Mutating a nanobody against a FeoA-like domain protein

The starting design is a nanobody set against a FeoA-like domain-containing protein from Erysipelotrichaceae, of a family associated with ferrous iron transport.

Target: MPLTLADVGKAYTIVRITGKDEVRTHLRNLGFVENGIVSIVSSINGNLIVEVKDCRMAMNESLARRIMV

Starting nanobody: QVQLVESGGGSVQAGGSLRLSCAASGNTSRISTMGWFRQGPGKEREGVASILRFDGRTYYTDSVKGRFTISQDNAKNTIYLQMNSLKPEDTAMYFCAGSRMIILSADPREFYDYWGRGTQVTVSS

Predicted complex (target, then binder):
């Protein structure tokens, strides 16, 4: 499922990153990789704070939909 | 403490160009994302452009893509906004902003920790 449908505060395993190669490469360089662990710290007006590898990042729903868990 | 000081605002005719600067000072080592916001008369403050300090990746709102360019000079702790092909609807107070988080889009103002006082940009038709 897209990360945008995931529960806040739960850890998920990344199955796949979707989208254009440039977007996929950017997310992979930030630590969003297959079999990596991601969680949602909070969600505000469709913007998510996510955590991967002990690093917190903010992203919109459009980008978060690319992360399949 | 972080201070953000904008400069380069002014008046210009439609089709003209302006370059905004924002100098960051103080404890800036914790800033991961910098960006520009604007607020027009009677409107909410909206994101314009942002840049990730560690790799220089940029994000833009759709209304400025192809016309505006954000850039950085990390040696000077400064970001710039080159504004080309200006339109009357670009008239606004422009604010520099900084965040301790990596922010992967131009617009969630809720995630910015530090704000400048703003610089006025006025575009006449």

Numbering runs sequentially along each chain, and all mutations are in the nanobody. Its CDR2 rests on the target helix bearing H26 and L30. Its CDR3 follows a target strand, with I102 and L104 making backbone hydrogen bonds to target A58. Every structure and binding effect here is a computer prediction, not a measurement.

1. Q: Nanobody Y59 hydrogen-bonds to target H26, and I102 packs on target M57. Is Y59H+I102F predicted to weaken or strengthen binding? A: It weakens predicted binding, and no reliable pose emerges. A lost hydrogen bond or a ring crowding the strand could be responsible.

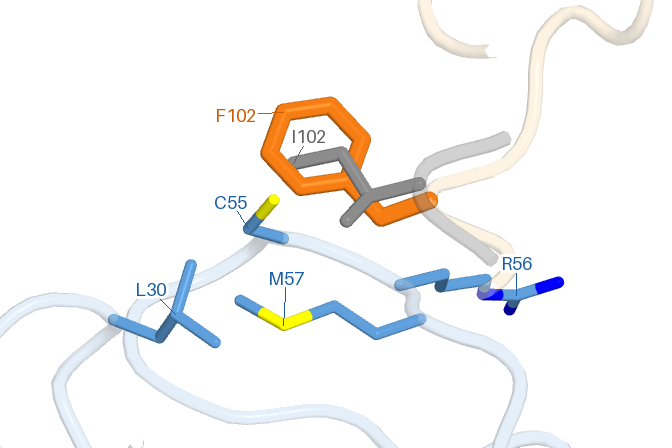
I102F overlaid on the earlier pose near target L30, C55, R56 and M57, with the old side chain gray, the new one orange and target residues blue. Only one of the repeated predictions is pictured each time, with dashes for its possible hydrogen bonds; a bond that most other predictions lack is treated as absent in the text.

2. Q: Nanobody D55 grazes target H26, and S105 grazes target N60. Would D55N+S105K be worth keeping? A: No, predicted binding declines. The placement becomes uncertain, so contacts cannot show whether the lost acid or the long lysine is responsible.

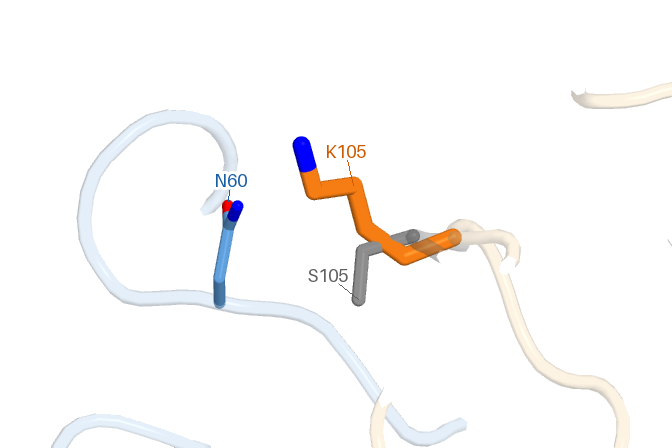
S105K beside target N60.

3. Q: Nanobody I103 packs on target A58, and P108 on target N47. Would I103V+P108N bind better or worse than the best design so far? A: About the same, by prediction, so it is not kept. V103 still meets target A58, and N108 hydrogen-bonds to target N47, apparently an even trade.

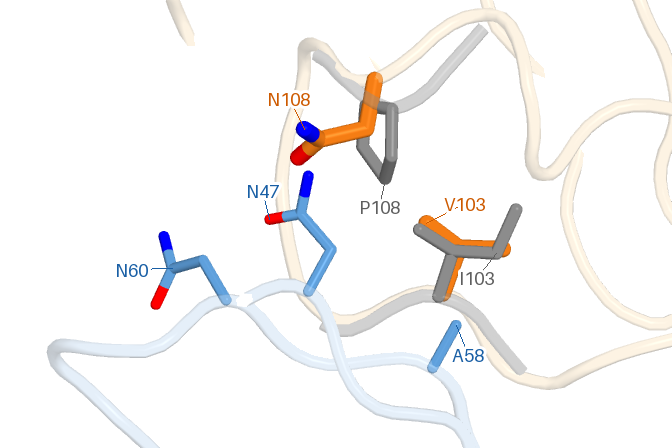
P108N+I103V with target N47, A58 and N60.

4. Q: Nanobody L52 brushes target H26, while I103 rests on target A58. Up, down or flat: how does L52H+I103S affect predicted binding? A: Down, with no dependable pose. Both mutations replace hydrophobic side chains with polar ones, which may loosen the loops.

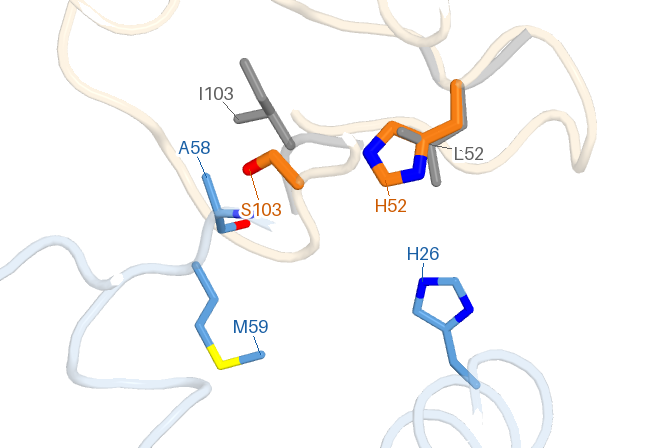
I103S+L52H overlaid on the earlier pose near target H26, A58 and M59.

5. Q: Nanobody D55 lies at the edge of target H26, and R57 packs against it. What is the predicted effect of D55I+R57F? A: Positive, and this becomes the best design so far. F57 packs on target H26, while I55 only skims target L30. A flat ring may suit histidine better than a flexible, charged arginine does.

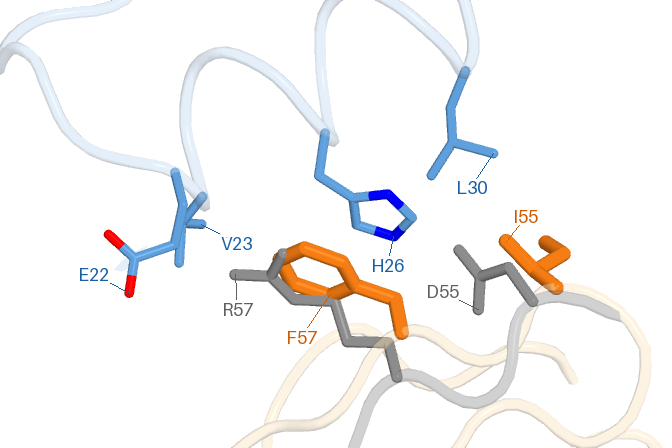
R57F+D55I with target E22, V23, H26 and L30.

6. Q: Nanobody I55 makes only that glancing contact with target L30. Which direction does predicted binding move with I55D? A: Sharply upward, and the mutation stays. The restored aspartate hydrogen-bonds to target H26, probably a better use of this position, and nanobody F54 regains target L30. Only R57F now differs from the start, so it earns the credit for the net gain.

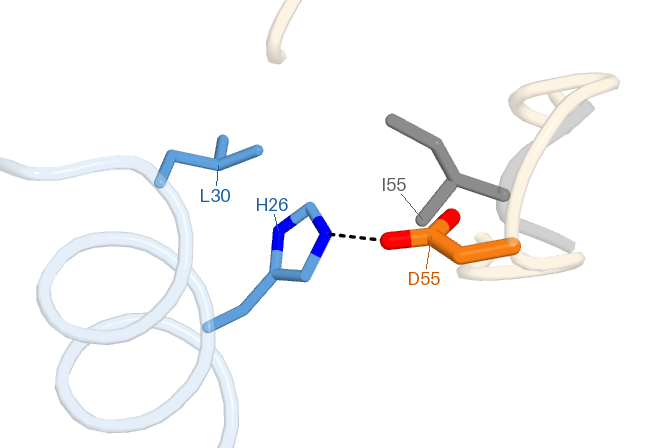
I55D with target H26 and L30.

7. Q: Nanobody F57 covers target E22, V23 and H26, and L104 sits among target L30, F32, M57 and M59. Should F57N+L104H weaken or strengthen binding? A: It weakens predicted binding greatly, leaving no trustworthy pose. Polar replacements probably sacrifice hydrophobic packing in both loops.

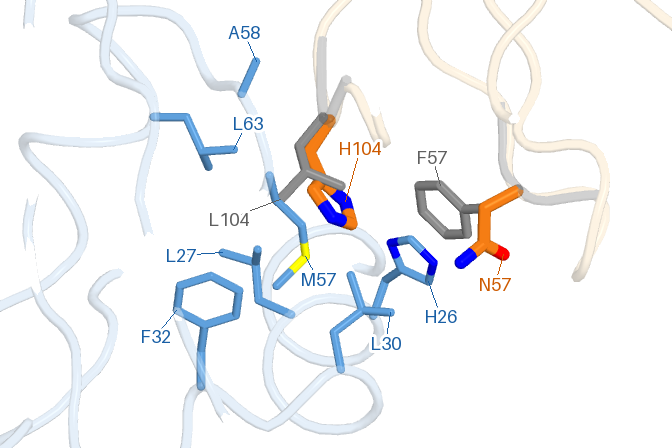
L104H+F57N overlaid on the earlier pose near target H26, L30, F32 and M57.

8. Q: Nanobody Y59 touches target V23 and hydrogen-bonds to target H26, while P108 packs on target N47 and N60. Is Y59F+P108F worth adopting? A: Not especially; predicted binding barely changes. F108 adds target A58 and M59, but F59 cannot make the hydrogen bond and nanobody D107 loses target N60. Gains and losses may cancel.

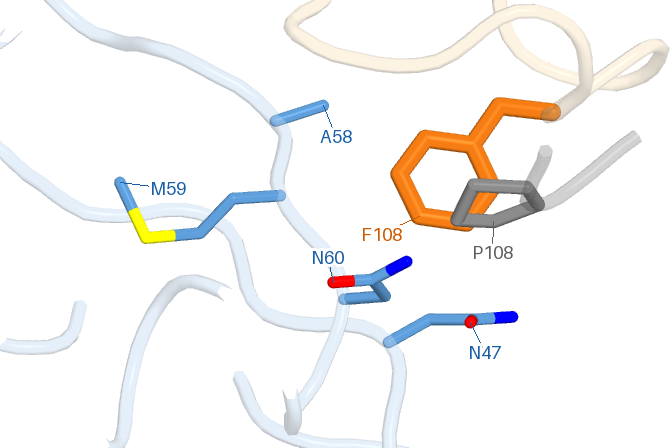
P108F with target N47, A58, M59 and N60.

9. Q: Nanobody S105 packs on target N60. Would S105N bind better or worse than the best design so far? A: Worse, as modelled. N105 hydrogen-bonds to the backbone of target N60, but nanobody D107 loses its hold on that residue. The larger side chain seems to displace a useful neighbour.

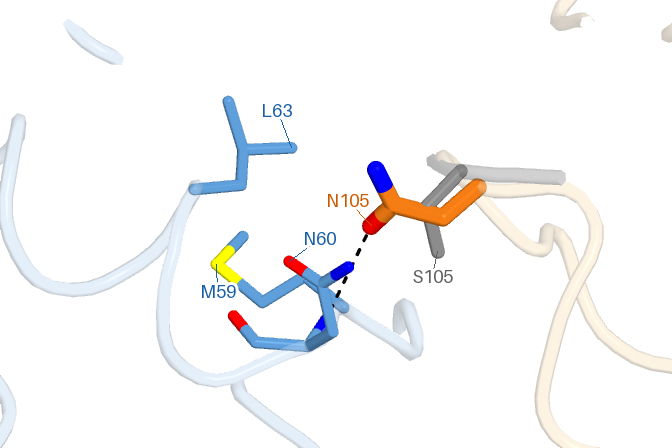
S105N with target M59, N60 and L63.

10. Q: Nanobody L52 grazes target H26, and F57 spans target E22, V23 and H26. Is predicted binding up, down or flat with L52G+F57W? A: Far down. W57 hydrogen-bonds to target H26 but loses target V23, G52 has no lasting contact, and nanobody F54 leaves target L30. The bigger ring may fit poorly, or glycine may slacken CDR2.

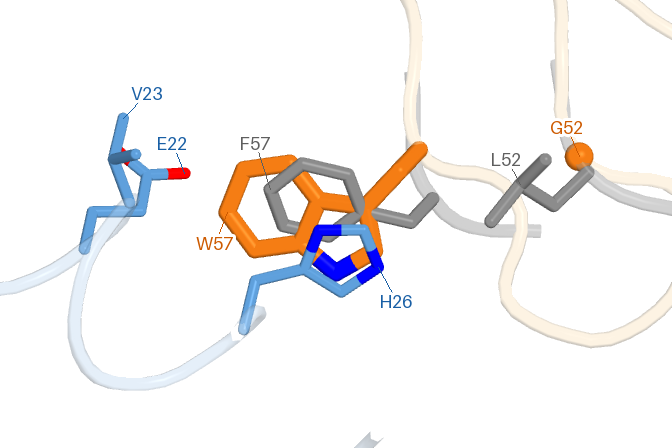
F57W+L52G with target E22, V23 and H26.

11. Q: Nanobody I103 now only brushes target A58, and D107 hydrogen-bonds to target N60. What is the predicted effect of I103N+D107H? A: Strongly negative. N103 packs on target A58, and H107 hydrogen-bonds to the backbone of target A58, M59 and N60, though nanobody P108 loses target N60. These richer contacts do not explain the decline.

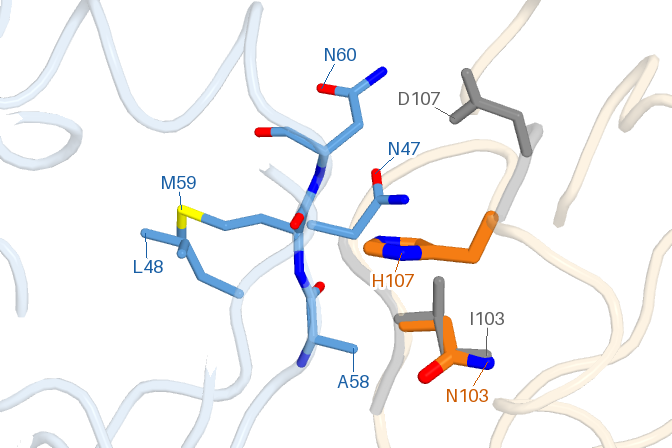
D107H+I103N with target N47, A58, M59 and N60.

12. Q: Nanobody P108 meets target N47 and N60, and F111 meets target N47, I49 and A58. Which way does P108I+F111V move predicted binding? A: Upward, and both are carried forward. I108 adds target A58 and M59, V111 keeps only target A58, and nanobody E110 engages target I44 and N45. F108 made the same contacts in round 8 without a net gain, so redistributing bulk across both positions may be what helps.

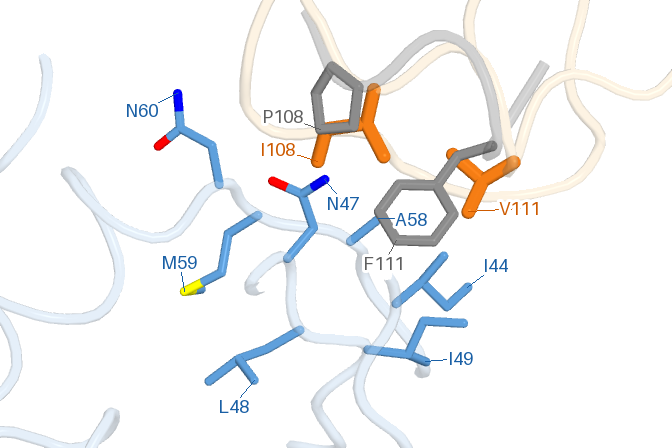
F111V+P108I with target N47, I49, A58, M59 and N60.

13. Q: Nanobody S105 lies against target N60, and R109 has no consistent target contact. Is S105G+R109A expected to weaken or strengthen binding? A: It strengthens predicted binding, and both are kept. G105 grazes target N60 and L63, and A109 stays clear. Nanobody L104 trades target M57 for F32 and gains a backbone hydrogen bond to target N60. Glycine may let the loop settle closer, though neither mutation is tested alone.

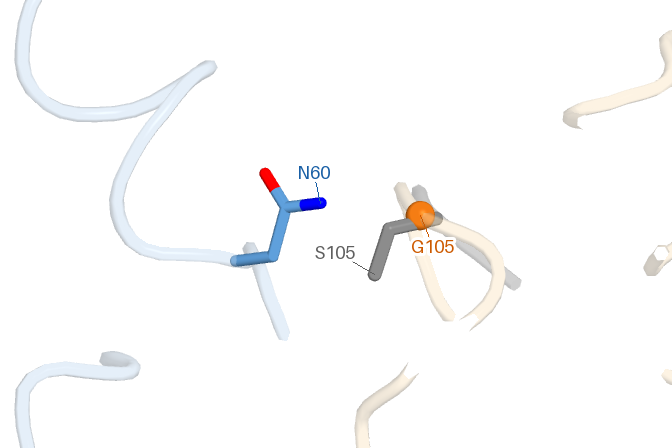
S105G beside target N60.

14. Q: Nanobody L104 packs on target L30, F32 and M59, and D107 hydrogen-bonds to target N60. Would L104A+D107R be worth keeping? A: No, computed binding falls. A104 retains its backbone bonds but loses target L30 and F32, while R107 merely brushes target N47. Backbone pairing apparently cannot make up for the lost side-chain contacts.

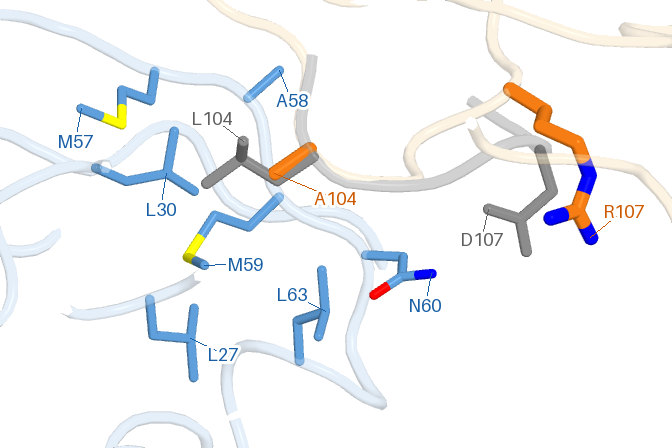
L104A+D107R with target L30, A58, M59 and N60.

15. Q: Nanobody Y59 now packs on target L63, and A106 skims target N60. Would Y59N+A106S bind better or worse than the best design so far? A: Worse, by prediction. Neither new residue holds a target contact, and nanobody L104 loses target F32. Asparagine may be too short to replace the ring.

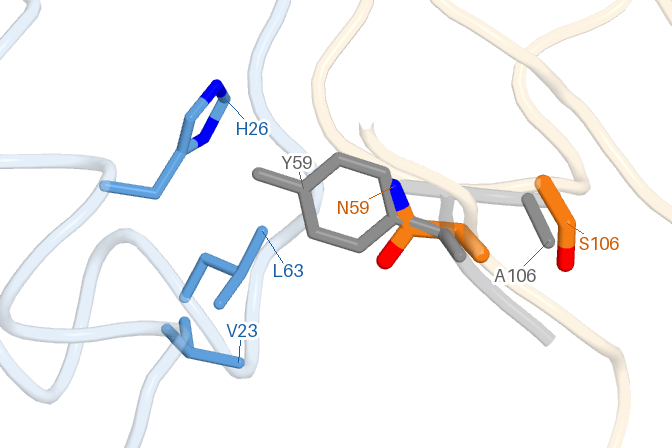
Y59N+A106S with target V23, H26 and L63.

16. Q: Nanobody F57 still rests on target E22, V23 and H26. Up, down or flat: what is predicted for F57M? A: Down. Methionine touches the same residues, so contacts alone give no explanation. A rigid ring plausibly fits this helix face better than a flexible chain.

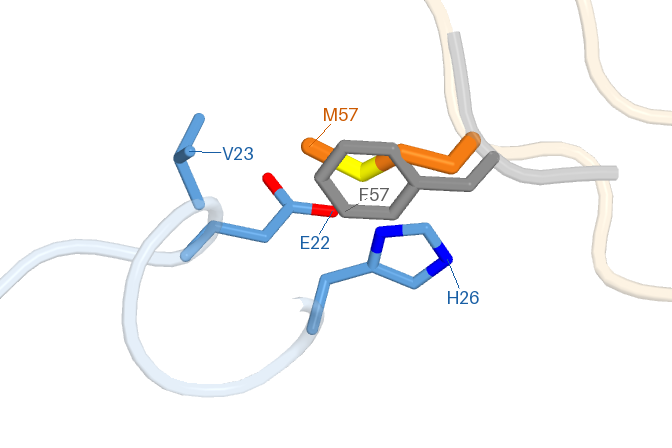
F57M with target E22, V23 and H26.

17. Q: Nanobody I102 packs on target M57, and G105 lightly touches target N60 and L63. What is the predicted effect of I102V+G105H? A: Negative. V102 keeps the same contacts and H105 hydrogen-bonds to target N60, but nanobody L104 loses target F32 and its backbone bond to target N60. As in round 9, bulk at 105 may disturb a neighbour.

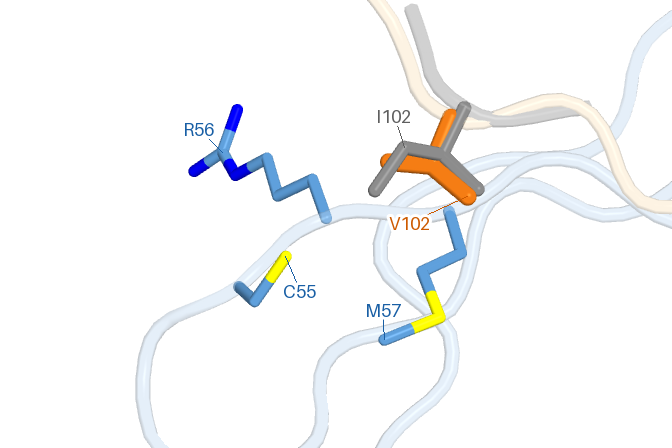
I102V with target C55, R56 and M57.

The best design overall comes from round 13 and carries R57F+S105G+P108I+R109A+V111 in place of F111. Its modelled interface is confident, and it is predicted to bind far better than the start.

Final nanobody: QVQLVESGGGSVQAGGSLRLSCAASGNTSRISTMGWFRQGPGKEREGVASILRFDGFTYYTDSVKGRFTISQDNAKNTIYLQMNSLKPEDTAMYFCAGSRMIILGADIAEVYDYWGRGTQVTVSS

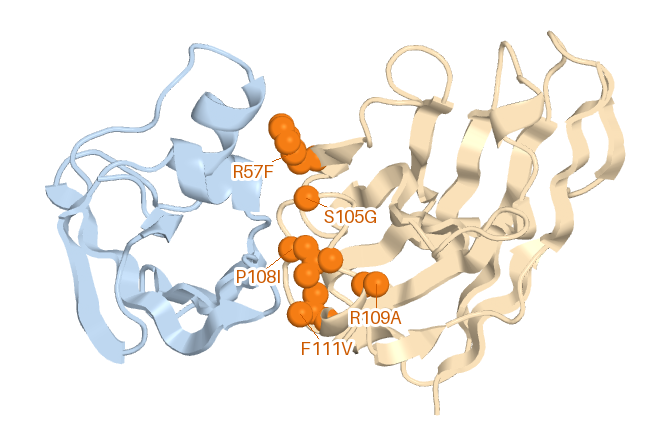
The final complex, with the target pale blue, the nanobody pale orange and side chains that differ from the start as orange spheres.

On the target helix, the predictions favor nanobody F57 across E22, V23 and H26, with D55 hydrogen-bonding to H26 and F54 on L30. Along the target strand, they favor backbone pairing from nanobody I102 and L104, with the leucine reaching the hydrophobic patch of target L30, F32 and M59. Around target N60, they favor a tiny residue at nanobody 105, aspartate at 107, and isoleucine at 108 paired with valine at 111.

The predictions argue against isoleucine at nanobody 55, methionine at 57 and bulk at 105. Less certainly, since the evidence comes from paired mutations, they discourage small or polar replacements for nanobody L52, Y59, I103 and L104. An added hydrogen bond is not enough, especially when it costs a neighbour its contacts.